Scientist: The target is a DUF4911 domain-containing protein from Desulfobacterales: MSTRKSYYRINRNQICFVRFILEAYEGIALMRTINAKKGIIEIMTAPGCENDVDEILHSLSQSIKMIPINGEQYNDE

The starting nanobody, numbered sequentially, is: QVQLVESGGGLVQAGGSLRLSCAASGSVFRIYGAGWYRQAPGKQREVVATSVGDDITLYADSVKGRFTISRDNDKNTVDLQMNNLKPEDTADYYCRAMIGLDYDDIEEYWGQGTQVTVSS

Computed backbone of the complex, before any changes:
Amino acid sequence: MSTRKSYYRINRNQICFVRFILEAYEGIALMRTINAKKGIIEIMTAPGCENDVDEILHSLSQSIKMIPINGEQYNDE
Amino acid sequence: QVQLVESGGGLVQAGGSLRLSCAASGSVFRIYGAGWYRQAPGKQREVVATSVGDDITLYADSVKGRFTISRDNDKNTVDLQMNNLKPEDTADYYCRAMIGLDYDDIEEYWGQGTQVTVSS
Repeated sequence: MSTRKSYYRINRNQICFVRFILEAYEGIALMRTINAKKGIIEIMTAPGCENDVDEILHSLSQSIKMIPINGEQYNDE
Repeated sequence: QVQLVESGGGLVQAGGSLRLSCAASGSVFRIYGAGWYRQAPGKQREVVATSVGDDITLYADSVKGRFTISRDNDKNTVDLQMNNLKPEDTADYYCRAMIGLDYDDIEEYWGQGTQVTVSS
């Protein structure tokens, strides 16, 4: 039972819009910006909330381009 | 430039109703999403209601069934109908809107806030 982490590339100009949407879900999901210039974001999903978050992301992808990516390639802390 | 101006706050007795309105003015091309937030003294700001696109509407558990968010894209307004108000709804209420020409040009705007006080 652990937090799910998933990674996406999006248009950098859309980061604030995605954050706005995820903030509406009262802590079931959090967004972290991995690389603002490249538009790389991390979405952390609370255990048991995966279906709700997937529905949100599916709805978002109909309006903005969200490319799933492997987060390991962004280990530049 | 875009300005968000809230109105409709005030003092109301418990059980009463208020309607908050948030008007966007200026270079308002399109509202892609909007929400109402509140902050009571000494507490963190919390989301109250969110409206995104045509099909996503969310409410905080504490206000479900009592509050209704609505948008009028022709008037560029975002309203919050608040019914059956309780003293714990007392807070500063803020409007937030995501506005832009298209999805590649969305910016975030906040209003200045309007005070709601619910007396018992």

Colleague: All structures and binding effects here are predicted, not measured.

Scientist: The first trial makes F29→S, I56→V and M98→L. Binder F29 has no lasting contact, binder I56 grazes target Y25 and S59, and M98 lies against target C16, F17 and F20. What happens?

Colleague: Computed binding hardly changes, so the parent stays. The pose shifts, bringing V56 against target S63 and I64. Leucine keeps all of methionine's partners, suggesting it suits that hydrophobic patch.

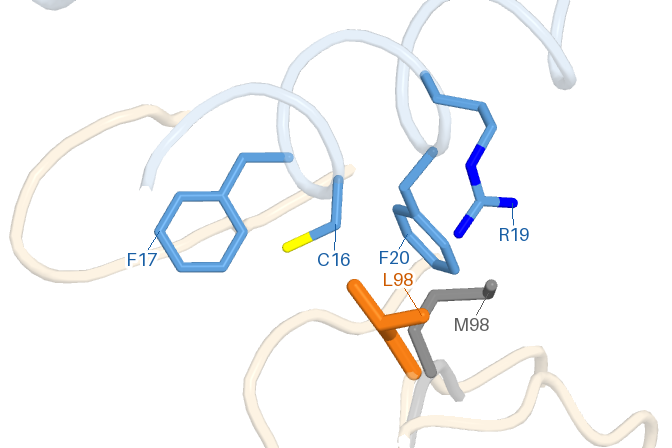
M98→L near target C16, F17 and F20, with the old binder laid onto the new pose (old side chain gray, new orange, target blue). The close-ups each come from a single predicted structure, whose polar contacts are dashed; the description keeps to bonds found in a majority of the models.

Scientist: What about L58→V, R96→M and M98→V? L58 rests on target A24 and Y25, while R96 lies on target F20 and forms a salt bridge with E23.

Colleague: Computed binding goes down sharply, and no reliable pose emerges. Losing the positive charge and shortening two hydrophobic side chains could each contribute.

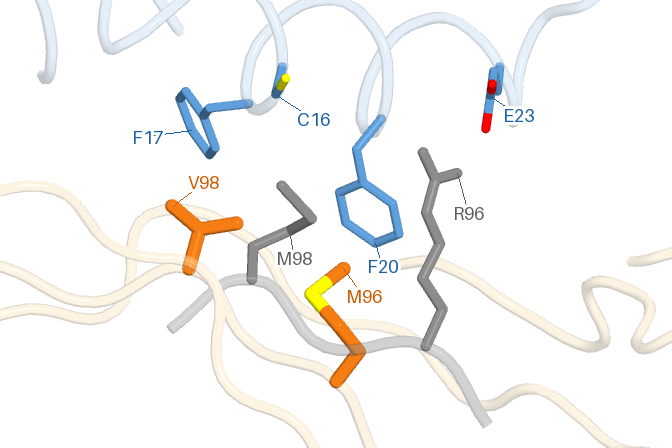
M98→V and R96→M near target C16, F17, F20 and E23.

Scientist: And A34→G with E108→S? A34 only brushes target F20, and E108 holds no stable contact.

Colleague: Computed binding goes up substantially, making this the parent. G34 and S108 both skim target F20, and the pose shifts: framework Y37 and V47 meet target A24 and Y25, respectively, and binder I56 meets target S63. Smaller side chains may let the nanobody settle differently, and removing glutamate may ease repulsion from target E23. Neither swap is isolated.

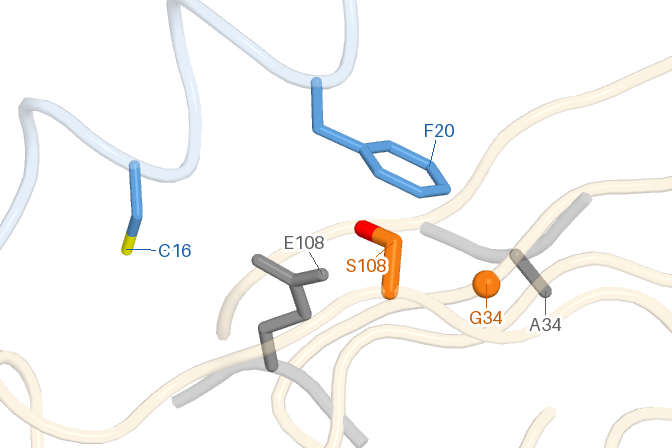
A34→G and E108→S near target C16 and F20.

Scientist: Next come R96→K, M98→V and Y103→S. R96 and M98 have their original partners, and Y103 leans on target N13 and F17.

Colleague: Computed binding goes far down, without a dependable pose. Lysine preserves the charge, so I suspect the packing lost at binder positions 98 and 103.

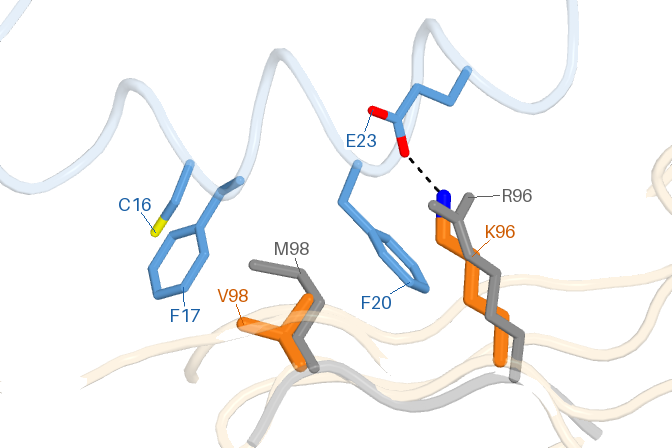
R96→K and M98→V near target C16, F17, F20 and E23.

Scientist: How about T50→I, R96→S and D104→N? T50 touches target I21, R96 pairs with target E23, and D104 with target R12.

Colleague: Computed binding goes down. I50 reaches target F20, I21 and A24, and S96 still touches F20, but both salt bridges vanish. Their loss may outweigh the added packing.

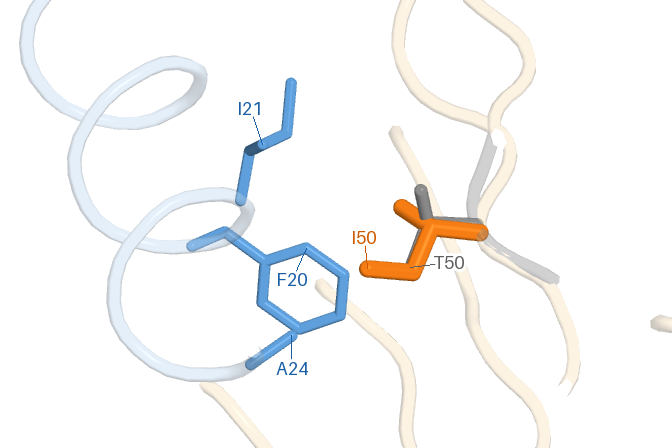
T50→I near target F20, I21 and A24.

Scientist: Take T50→F, M98→F and Y103→N. T50 sits on target I21, M98 on the patch around target F17, and Y103 on target N13 and F17.

Colleague: There is a steep drop in computed binding, and the pose is uncertain. Two rigid rings might crowd the target helix, while asparagine gives up aromatic packing.

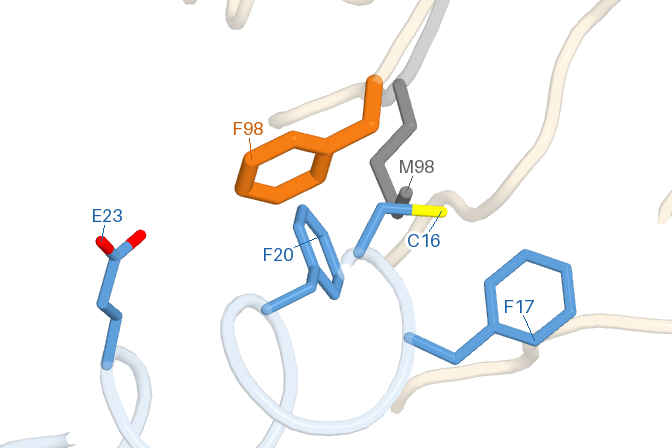
M98→F near target C16, F17, F20 and E23, with the variant laid onto the parent's pose.

Scientist: What of V28→I and S108→D? V28 has no regular partner, and S108 skims target F20.

Colleague: Down goes computed binding, by a lot, with no trustworthy pose. Aspartate restores a negative charge near target F20 and perhaps E23, making it the likelier cause.

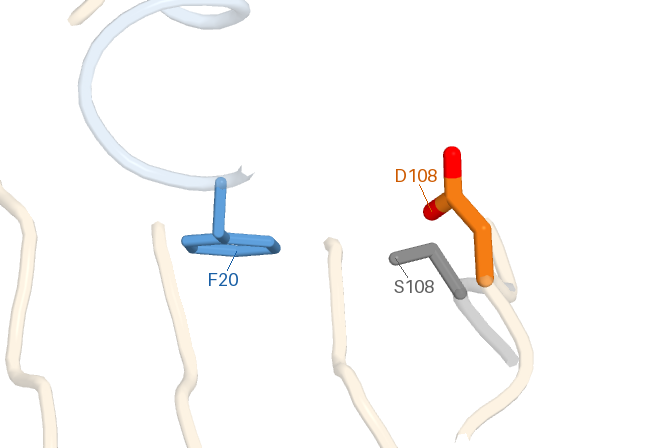
S108→D near target F20, with the variant laid onto the parent's pose.

Scientist: Then Y32→N, I56→L and D104→G? Y32 grazes target F17, binder I56 packs against target S63 and I64, and D104 pairs with target R12.

Colleague: Computed binding goes down heavily. N32 still grazes F17, but L56 only brushes target I21, L60 and S63, and the salt bridge disappears. Binder Y103 and I106 also lose target N13 and C16, respectively, so glycine may be loosening CDR3.

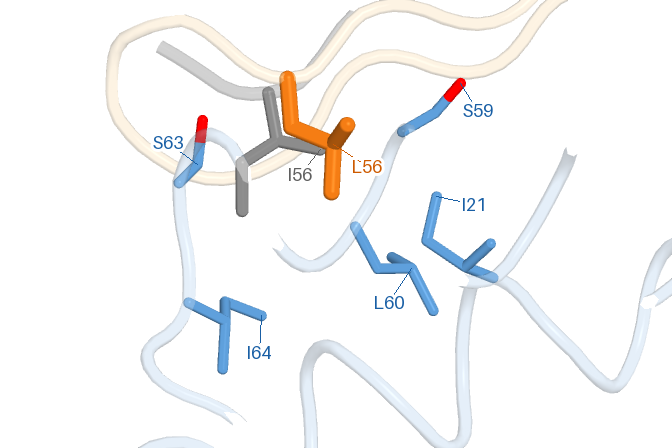
Binder I56→L near target I21, S59, L60, S63 and I64.

Scientist: Consider I56→R and Y103→W. The isoleucine rests on target S63 and I64, the tyrosine on target N13 and F17.

Colleague: The pose becomes unreliable as computed binding goes way down. Arginine brings charge to a largely nonpolar spot, and tryptophan may be too bulky.

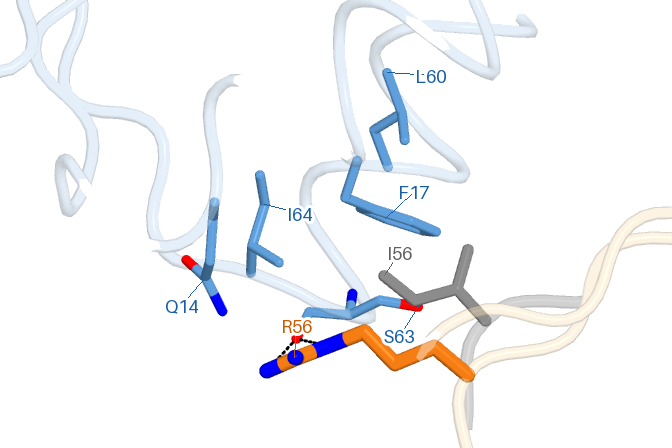
Binder I56→R near target Q14, F17, L60, S63 and I64.

Scientist: And L58→F, D104→G and S108→R? These positions touch target I21, R12 and, lightly, F20, respectively.

Colleague: Again computed binding goes down greatly, leaving no convincing pose. Crowding by the larger side chains is plausible, as is losing the salt bridge.

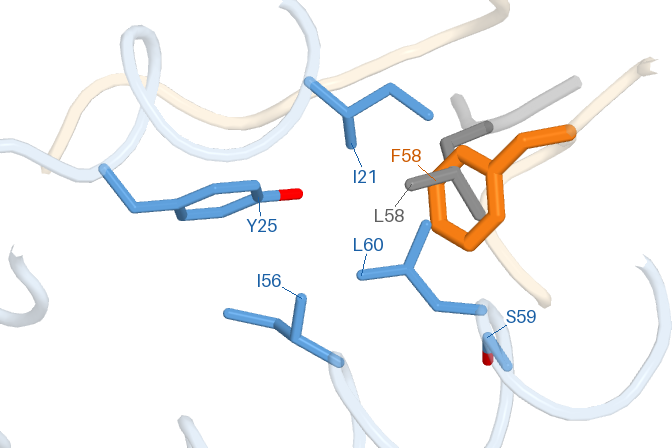
L58→F near target I21, Y25, I56, S59 and L60.

Scientist: What about G34→V, L58→S and M98→A? G34 brushes target F20, L58 touches target I21, and M98 covers target C16, F17 and F20.

Colleague: Computed binding goes down steeply, with no clear pose. Valine may fill space that F20 needs, while the other swaps strip away hydrophobic surface.

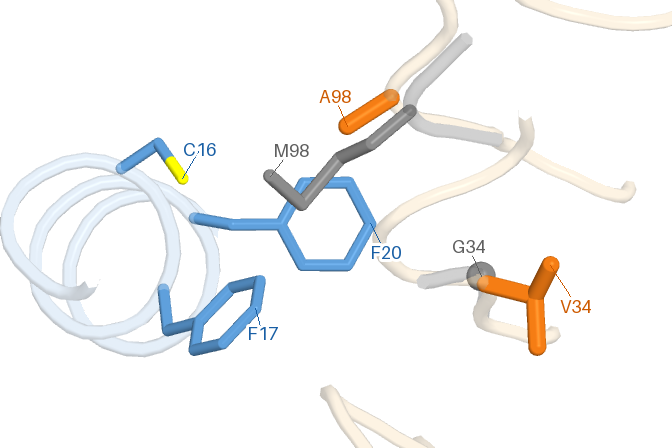
M98→A and G34→V near target C16, F17 and F20, with the variant laid onto the parent's pose.

Scientist: Now G53→K, T57→I and R96→K. G53 grazes target F17, T57 lacks a lasting contact, and R96 meets target F20 and E23.

Colleague: Computed binding goes up, and this becomes the parent. K53 lies against target F17, S63 and I64, K96 keeps arginine's partners, and I57 stays unengaged. Binder I56 gains target L60, though D104 loses its salt bridge and I106 its packing on target C16. The added CDR2 packing probably helps, but the swaps share the credit.

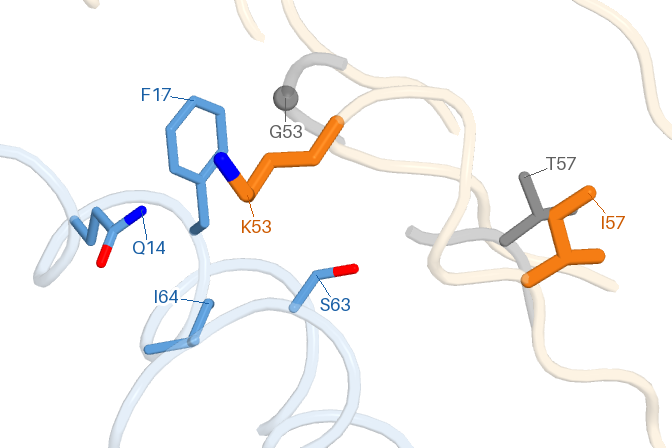
G53→K and T57→I near target Q14, F17, S63 and I64.

Scientist: How do V28→I, M98→L and I106→P fare? V28 has no stable partner, M98 covers its usual patch, and I106 just reaches target C16.

Colleague: Up goes computed binding, so all three carry forward. L98 keeps target C16, F17 and F20, and P106 presses on C16, perhaps also stiffening CDR3. I28 stays unengaged; its presence here supports suspecting S108→D earlier.

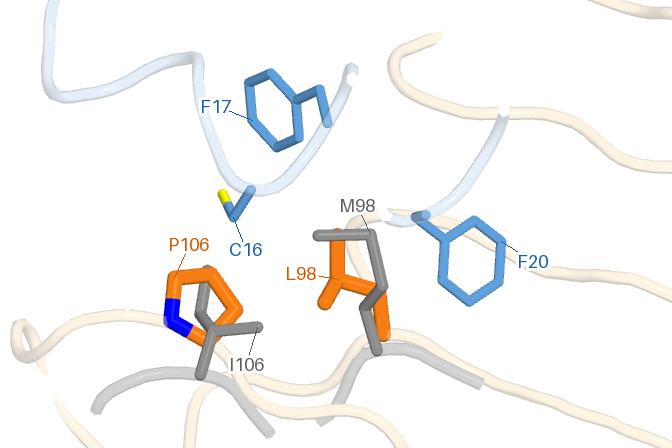
M98→L and I106→P near target C16, F17 and F20.

Scientist: And Y32→L with G100→E? Y32 now rests on target F17, while G100 has no consistent contact.

Colleague: Computed binding stays about level, and the parent remains. L32 still meets F17 and E100 finds no partner, so an aromatic ring seems optional at binder position 32.

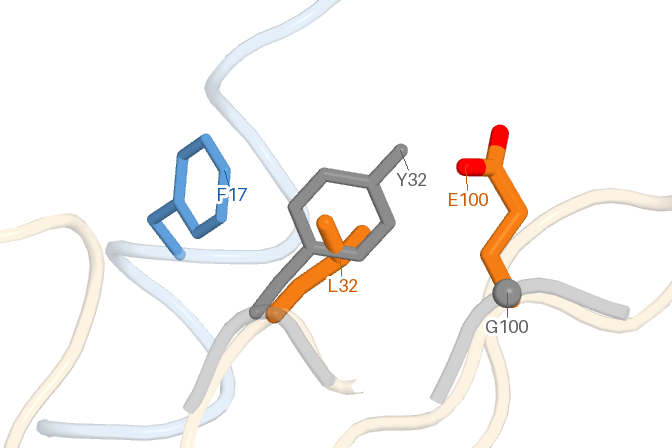
Y32→L and G100→E, with target F17.

Scientist: What about K53→I and P106→L? K53 lies on target F17 and hydrogen-bonds to the backbone of target S63, and P106 touches target C16.

Colleague: Computed binding goes down. I53 packs against target F17 and I64, and L106 against C16 and F17, but the hydrogen bond is gone. That bond, or proline's rigidity, may matter more than extra hydrophobic contact.

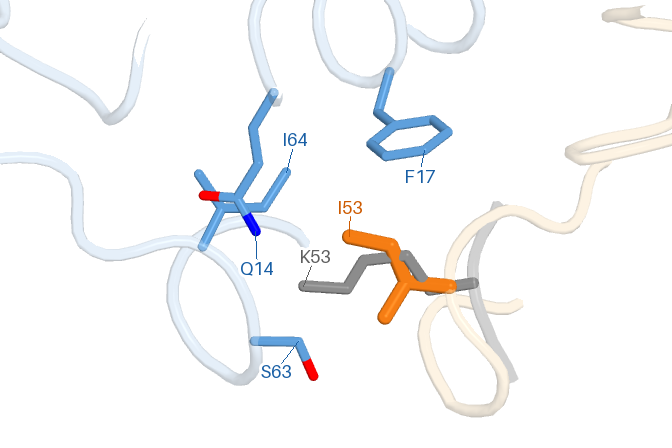
K53→I near target Q14, F17, S63 and I64.

Scientist: Then Y32→L, Y103→D and D104→G? Y32 touches target F17, and the other two no longer hold steady contacts.

Colleague: Computed binding is essentially unchanged, so the parent stands. L32 only grazes F17, while D103 and G104 remain unengaged, which probably explains their tolerance in this parent.

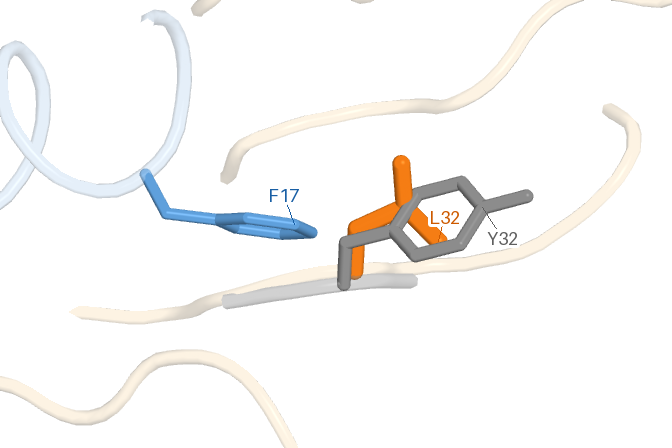
Y32→L near target F17.

Scientist: Which design comes out best overall?

Colleague: The one carrying V28→I, A34→G, G53→K, T57→I, R96→K, M98→L, I106→P and E108→S. Its computed binding is far above the start's, with a confidently predicted interface. Its sequence is: QVQLVESGGGLVQAGGSLRLSCAASGSIFRIYGGGWYRQAPGKQREVVATSVKDDIILYADSVKGRFTISRDNDKNTVDLQMNNLKPEDTADYYCKALIGLDYDDPESYWGQGTQVTVSS

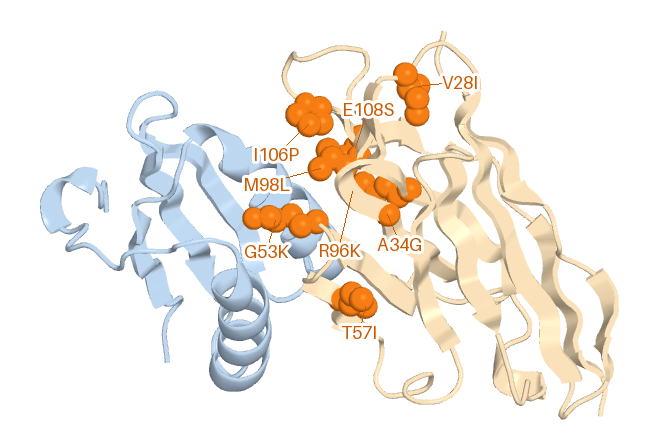
The final complex, with the target pale blue, the binder pale orange and side chains differing from the start as orange spheres.

Scientist: What does this target want from a binder?

Colleague: The predictions favor nonpolar cover for target C16, F17, F20, I21, A24 and Y25. Binder position 98 suits leucine or methionine, with P106 beside target C16, and Y32, Y37, V47, T50, V52 and L58 covering the rest. Binder I56 fits against target L60 and I64. They also favor lysine or arginine at binder 96 for target E23, hydrogen bonds from binder K53 and D55 to target S63, and small residues at binder 34 and 108.

Since swaps come in groups, the warnings are tentative: avoid neutralizing binder 96, putting small or aromatic residues at 98, placing charge at 56 or 108, or enlarging 34.